The target is an SCP2 domain-containing protein from Candidatus Yanofskybacteria, and the sequence used may be one domain of it. SCP2 domains are best known for binding lipids.

Target sequence: MILVIKIQRQSVTLRLKDGPKSVGETTLTINRGFDTVLITALDKLLRRNKLKKLFLNRVHILGKMKPEAVLGRVLTVFAEALNL

The binder is a minibinder of 94 residues, built largely from helices.

Starting binder sequence: SEEEIIKEIEEIIKKIEKEIKELLKKLSELEKEGFEEKEELRELIRNAAKVLKWLIKIIKERIKEIKDPKAAKILKRAVENLENEVVAIIKAVQ

Backbone model:
Amino acid sequence: MILVIKIQRQSVTLRLKDGPKSVGETTLTINRGFDTVLITALDKLLRRNKLKKLFLNRVHILGKMKPEAVLGRVLTVFAEALNL
Amino acid sequence: SEEEIIKEIEEIIKKIEKEIKELLKKLSELEKEGFEEKEELRELIRNAAKVLKWLIKIIKERIKEIKDPKAAKILKRAVENLENEVVAIIKAVQ
Repeated sequence: MILVIKIQRQSVTLRLKDGPKSVGETTLTINRGFDTVLITALDKLLRRNKLKKLFLNRVHILGKMKPEAVLGRVLTVFAEALNL
Repeated sequence: SEEEIIKEIEEIIKKIEKEIKELLKKLSELEKEGFEEKEELRELIRNAAKVLKWLIKIIKERIKEIKDPKAAKILKRAVENLENEVVAIIKAVQ
């Protein structure tokens, strides 16, 4: 089971994949309160698919943000911490 | 193995520290030029810092599971220092 995090200009998409199959997806707007929305959406996505938190095989970051990629790098490190 | 987990936590701490330094640079740029014309940068800094705060919380919970008390103490102190810096950044951009 893989969590895919796709970063776009004003949004982040969370997608759960089981092999080639997408089993869950949600898209979040990058605005005020994004941190809380991200954590809540991730928890809901995992619960809906009956997965334990912090027991994902791999988290993948897709897309790129130009020089303002600090949020993308922070999300990458966040994904690494979820795999601890 | 616990040694591998400790190494992974140390690497994540280094990455958090690097991102905090980058946010501090952007915060310095924001303060020089005034806050009114840079709302997008302000919101970027705020969002990144708040996600870092959640990341630190996750690591703190993982550190509680480390059995080696010497390693746990060192990691806890390092994480608490990072948390203080992140909180200061959040306050500066509010």

The site lies on two target helices. One carries Phe34, Asp35, Leu38 and Ile39; the other runs from Val70 to Leu82. Nearby loops add Asn31, Arg32, Gly33, Glu68 and Leu84. Much of this surface is greasy, with charges at Arg32, Asp35, Arg73 and Glu80. The binder covers it with its first two helices.

The structures and binding effects described here are all computed; none has been measured. Whether any of these designs really binds is unknown. Each mutant is compared with the best design so far, which at first is the starting binder.

## Trial 1: Trp54Tyr

Position 54 is in the binder's second helix. What happens when its large aromatic ring becomes a smaller one with a hydroxyl group?

Result: Predicted affinity is lower, so Trp54 stays. Trp54 hydrogen-bonds to the target's Asp35 and touches Ile39. Tyr54 keeps Ile39 and gains Phe78 but loses Asp35, and the binder's Glu8 and Ile12 lose contacts at the target's Leu84 and Ala81. The missing polar link to Asp35 may contribute.

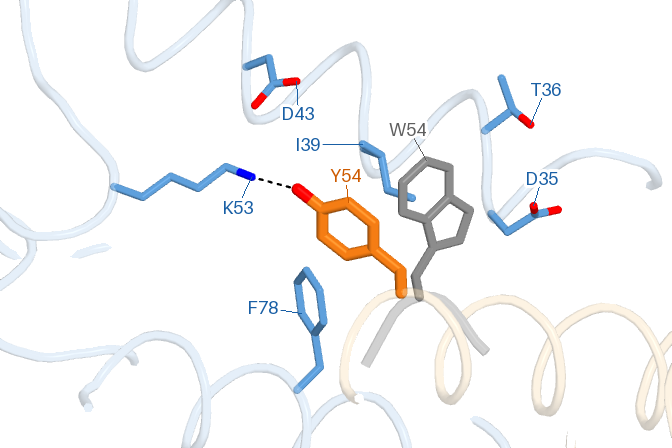
Trp54Tyr, with the old side chain in gray, the new one in orange and target residues in blue, including Asp35, Ile39 and Phe78. Here and below, any dashes link polar atoms that lie close in one sampled model; the description keeps to bonds found in a majority of the models.

## Trial 2: Leu55Val

Position 55 is one step further along the second helix. Does a shorter greasy side chain help or hurt?

Result: This mutant has higher predicted affinity and becomes the best design so far. Leu55 touches the target's Val77, Phe78 and Ala81; Val55 keeps the first two. Elsewhere, the binder's Ile9 now meets Leu84, Lys15 meets Glu80, and Ile58 meets Leu82. Perhaps the smaller side chain lets its neighbors sit closer.

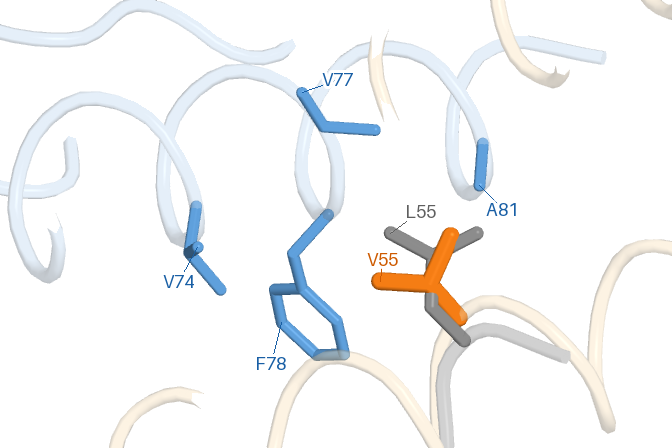
Leu55Val beside the target's Val74, Val77, Phe78 and Ala81.

## Trial 3: Lys15Glu + Asn47Asp

One replacement reverses a charge in the first helix; the other turns a neutral side chain negative in the second. How does the pair fare?

Result: Predicted affinity is lower, and neither replacement is kept. Lys15 forms a salt bridge with the target's Glu80, whereas Glu15 brings a second negative charge near it. Asn47 hydrogen-bonds to the backbone of Asn31; Asp47 loses that bond and touches Phe34. Repulsion at Glu80 is a likely contributor, but the pair cannot be separated.

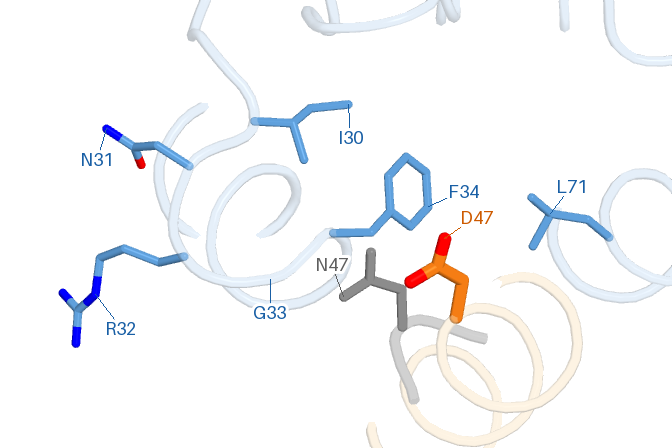
Asn47Asp near the target's Asn31, Arg32, Gly33 and Phe34.

## Trial 4: Val51Ile

Position 51 faces the target from the second helix. Is there value in one more carbon?

Result: Predicted affinity is about the same, so Val51 remains. Both side chains touch the target's Phe34, Asp35, Val74 and Phe78, and Ile51 adds Leu38. Against that, the binder's Trp54 loses its contact and hydrogen bond with Asp35, and Leu23 loses Val70. The gain and losses may cancel.

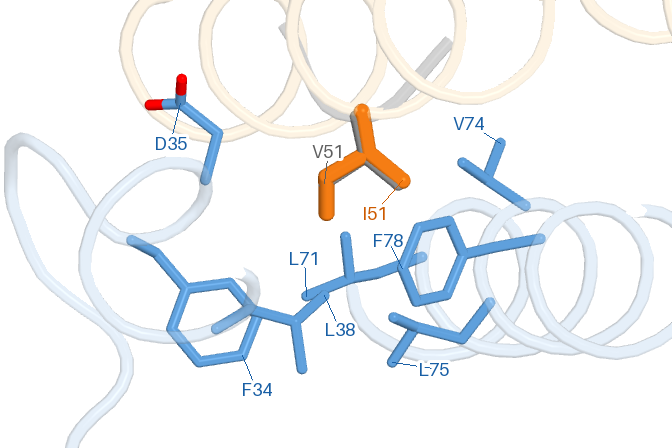
Val51Ile among the target's Phe34, Asp35, Leu38, Val74 and Phe78.

## Trial 5: Val51Ile + Trp54Tyr

Now the replacements at 51 and 54 are made together. Does the combination behave differently from each alone?

Result: There is little change in predicted affinity, and the best design so far stands. Ile51 again adds the target's Leu38, while Tyr54 exchanges Asp35 for Phe78. The binder's Glu43 also loses its contact with Asn31 and its hydrogen bond to the backbone of Arg32. Extra greasy contact may offset the lost polar ones.

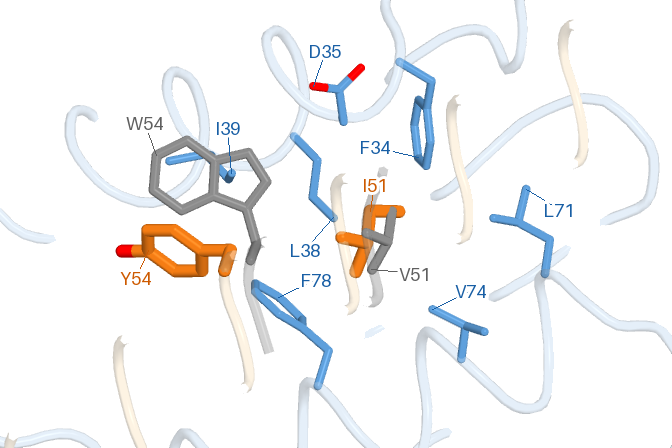
Val51Ile and Trp54Tyr near the target's Asp35, Leu38, Ile39 and Phe78.

## Trial 6: Ile12Leu + Leu52Met

Both replacements, one in each helix, exchange greasy side chains of similar size. Does their shape matter here?

Result: Hardly, since predicted affinity is about the same and neither is adopted. Position 12 still touches the target's Glu80, Ala81 and Leu84, and position 52 still touches Val74. Similar size and greasiness probably explain the tie.

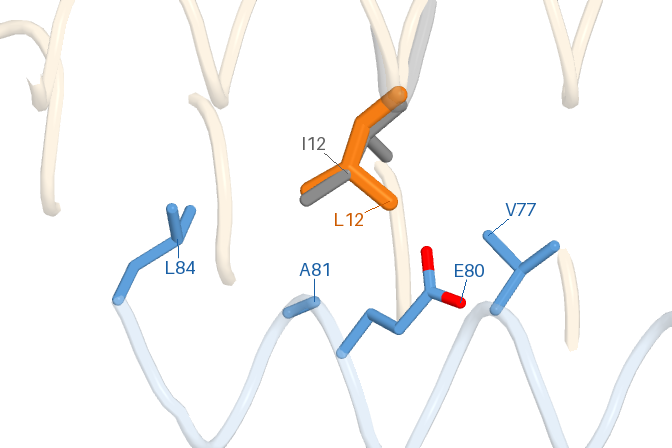
Ile12Leu beside the target's Val77, Glu80, Ala81 and Leu84.

## Trial 7: Leu44Glu + Val51Ile

Val51Ile returns, joined by a replacement near the start of the second helix that trades a greasy side chain for a negative one. What does the pair do?

Result: Predicted affinity is higher, and both replacements are carried forward. Leu44 touches the target's Glu68; Glu44 instead touches Val70 and hydrogen-bonds to its backbone. The binder's Asn47 gains contact with Phe34 and a hydrogen bond to its backbone, although Trp54 loses Asp35. Val51Ile alone made little difference, so Glu44, or its combination with Ile51, probably matters.

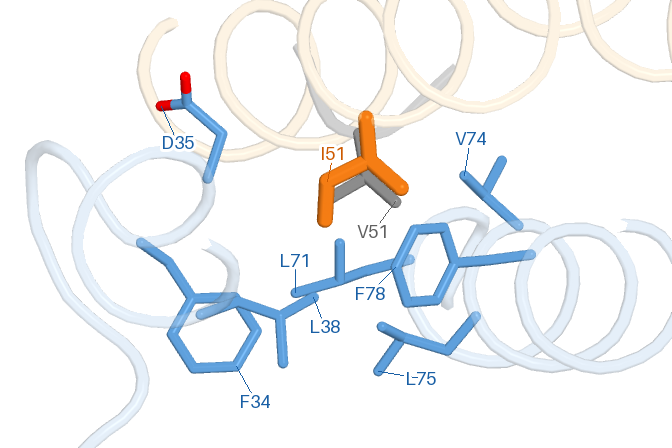
Val51Ile surrounded by the target's Phe34, Asp35, Leu38, Val74, Leu75 and Phe78.

## Trial 8: Arg62Ile

Position 62 is towards the far end of the second helix. Would a greasy side chain serve better than a charged one?

Result: It makes no clear difference to predicted affinity, and Arg62 stays. Both side chains touch the target's Leu84. Nearby, the binder's Glu8 gains that residue while Ile9 loses it, an even trade that fits the outcome.

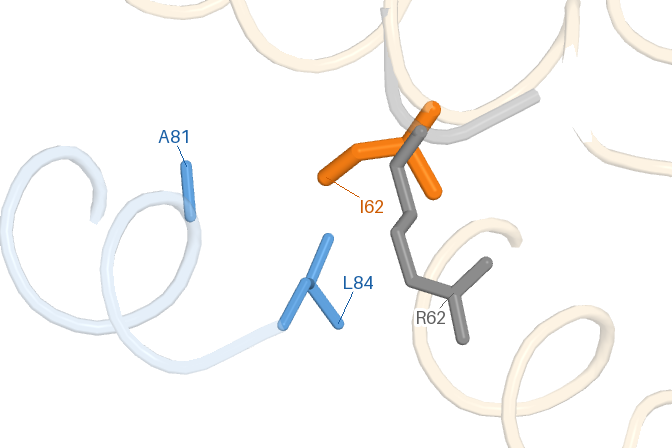
Arg62Ile near the target's Ala81 and Leu84.

## Trial 9: Arg46Gly

Here a long, positive side chain in the second helix is removed altogether. Is it missed?

Result: Apparently not, as predicted affinity is about the same; the replacement is not kept. Arg46 sits near the target's Arg32, where like charges should repel, and Gly46 has no steady contact. The binder's Asn47 gains a hydrogen bond to the backbone of Gly33. These changes look favorable, so the contacts do not explain the tie.

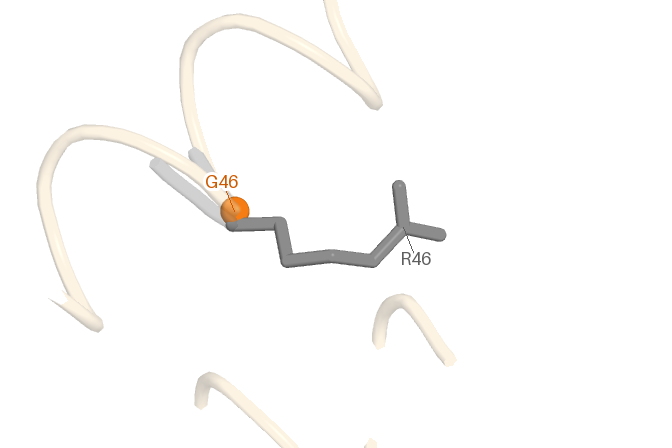
Arg46Gly, with no target residue close enough to be drawn.

## Trial 10: Lys50Gly

Another long, positive side chain in the second helix gives way to glycine. Does this one matter more?

Result: Predicted affinity is higher, and the mutant becomes the best design so far. Lys50 touches the target's Asp35, which Gly50 only grazes. Meanwhile the binder's Asn47 gains a hydrogen bond to the backbone of Gly33 and Ile51 gains Leu38, though Glu44 loses Val70. Removing the bulk may let these neighbors settle better. Glycine often weakens helices, so this result deserves caution.

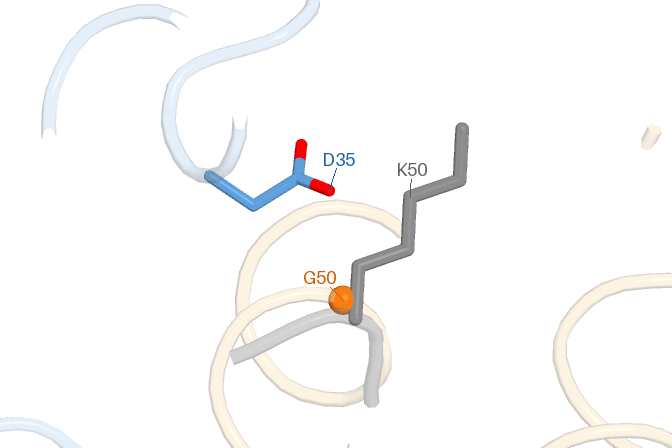
Lys50Gly beside the target's Asp35.

## Trial 11: Trp54Tyr + Arg62Ile

Two earlier replacements now meet in a changed binder. Does the new background alter the answer?

Result: Predicted affinity barely moves, and both original residues stay. Trp54 now touches only the target's Ile39; Tyr54 keeps it and adds Phe78. Position 62 still touches Leu84. The binder's Asn47 loses its hydrogen bond to Gly33 and Ile51 loses Leu75, which may balance the gain.

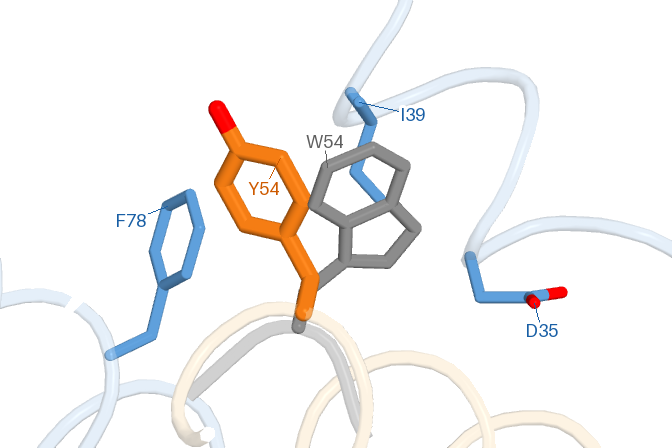
Trp54Tyr near the target's Asp35, Ile39 and Phe78.

## Trial 12: Glu44Ile + Asn47Val

Two polar side chains in the second helix become greasy ones. Does that suit this end of the site?

Result: Predicted affinity is far lower, and both replacements are dropped. Asn47 hydrogen-bonds to the backbone of the target's Asn31, Gly33 and Phe34; Val47 keeps only its contact with Phe34. Position 44 merely grazes the target either way. Valine's side chain cannot hydrogen-bond, a likely cause, though the pair was not tested separately.

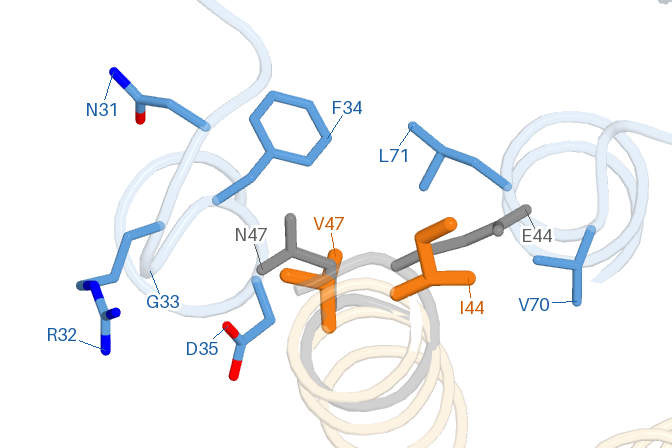
Asn47Val and Glu44Ile near the target's Asn31, Gly33, Phe34 and Val70.

## Trial 13: Lys15Leu + Glu43Arg

The first helix loses a positive charge and the second gains one. Where does the balance fall?

Result: It falls close to even: predicted affinity is about the same, and neither replacement is adopted. Leu15 keeps the target's Val77 but loses Glu80 and its salt bridge. Arg43 touches Asn31 as well as Arg32, and the binder's Glu44 regains Val70. These added contacts may make up for the lost salt bridge.

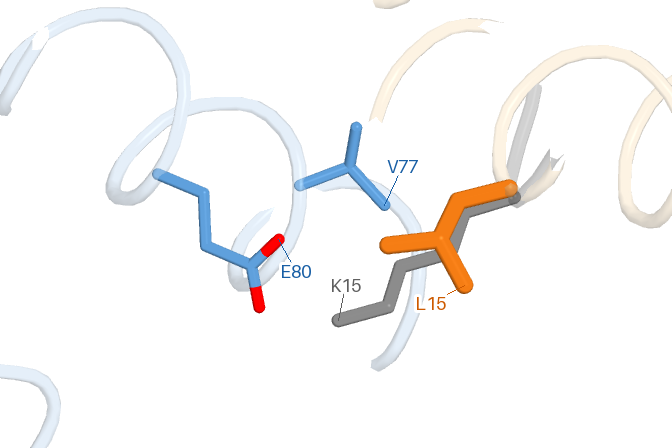
Lys15Leu beside the target's Val77 and Glu80.

## Trial 14: Trp54Ile + Ile58Tyr

An aromatic ring leaves position 54 while another arrives one helical turn later. Does moving it matter?

Result: Predicted affinity is much the same, so the original pair stays. Ile54 touches the target's Asp35, Ile39 and Phe78, where Trp54 touches only Ile39. Tyr58 keeps Phe78, Ala81 and Leu82 and adds Lys53. The extra contacts bring no predicted benefit, and nothing in them explains why.

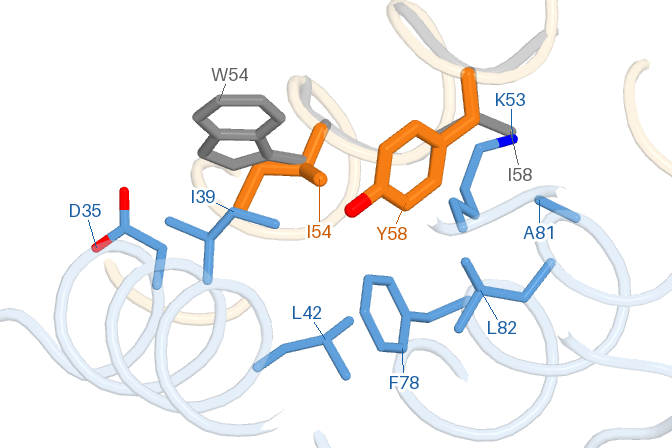
Ile58Tyr and Trp54Ile near the target's Ile39, Lys53, Phe78, Ala81 and Leu82.

## Trial 15: Trp54Tyr

This replacement lowered predicted affinity in the starting binder. Does it still do so on its own in the best design so far?

Result: No, predicted affinity is now about the same, and Trp54 is retained. Tyr54 keeps the target's Ile39 and gains Phe78, while the binder's Ile51 loses Leu75 and Ile58 loses Phe78. Trp54 no longer contacts Asp35 in this background, so there may be less to lose.

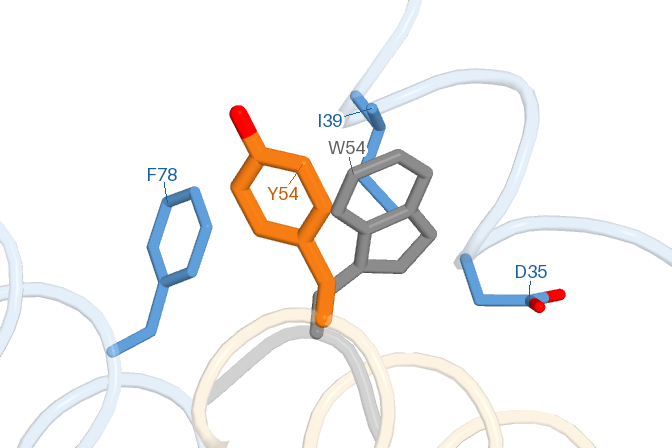
Trp54Tyr beside the target's Asp35, Ile39 and Phe78.

## Trial 16: Ile16Val

Position 16 is in the first helix. Does trimming its greasy side chain have any effect?

Result: Predicted affinity stays about level, and Ile16 is kept. Both side chains only just reach the target's Val77, so a small change in size probably counts for little.

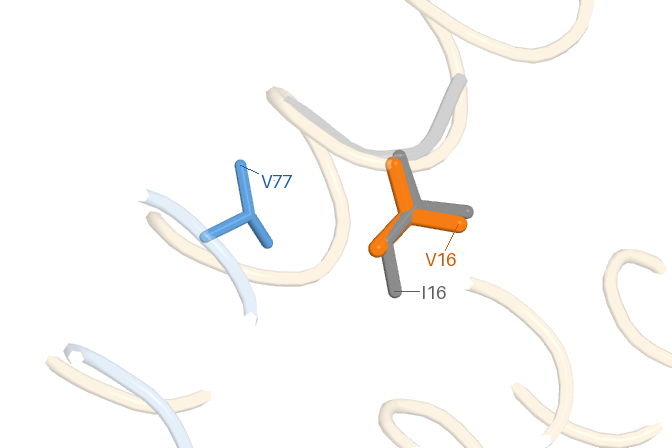
Ile16Val near the target's Val77.

## Trial 17: Ile59Val

The same trim is made at position 59, in the second helix. Is the response similar?

Result: Yes, predicted affinity is about the same, and Ile59 stays. Ile59 grazes the target's Leu84, while Val59 lightly meets Ala81 and Leu84. Such marginal contacts probably contribute little.

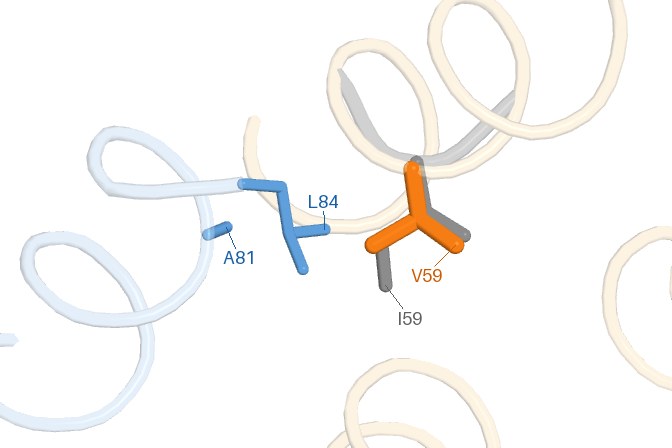
Ile59Val near the target's Ala81 and Leu84.

## The best design overall

The mutant from trial 10 remains the best. It carries Leu44Glu, Lys50Gly, Val51Ile and Leu55Val, and its predicted affinity is far higher than the starting binder's.

Final binder sequence: SEEEIIKEIEEIIKKIEKEIKELLKKLSELEKEGFEEKEELREEIRNAAGILKWVIKIIKERIKEIKDPKAAKILKRAVENLENEVVAIIKAVQ

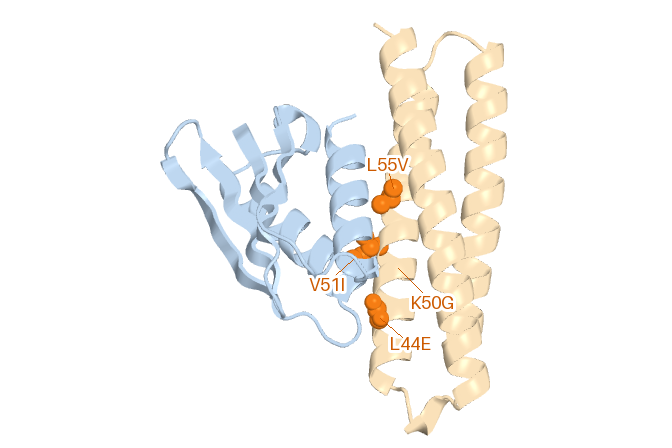
The whole final complex, with the target in pale blue, the binder in pale orange and side chains that differ from the start as orange spheres.

## What this target wants from a binder

The predictions favor a greasy center with polar groups at its edge. In the second helix, positions 51, 55 and 58 cover the target's Phe34, Val74, Val77 and Phe78. Valine is favored over leucine at 55. Isoleucine suits 51, though alone it made little difference. In the first helix, Ile12 and Leu23 extend the greasy contact, and leucine appears to serve equally well at 12.

At position 47, the predictions favor asparagine, which hydrogen-bonds to the backbone around the target's Asn31 to Phe34. Both mutants that replaced it did worse, but each also carried another replacement. Glutamate at 44 belongs to a favored pair, so its own share is uncertain.

At position 15, lysine pairs with the target's Glu80. A negative charge there is best avoided, although leucine was tolerated alongside Glu43Arg. Glycine is favored at 50, with the caution that it may weaken the helix. Position 54 depends on its surroundings: tyrosine lowered predicted affinity at first but later made little difference. Positions 16, 59 and 62 tolerated the replacements tried, so they offer room for other design needs.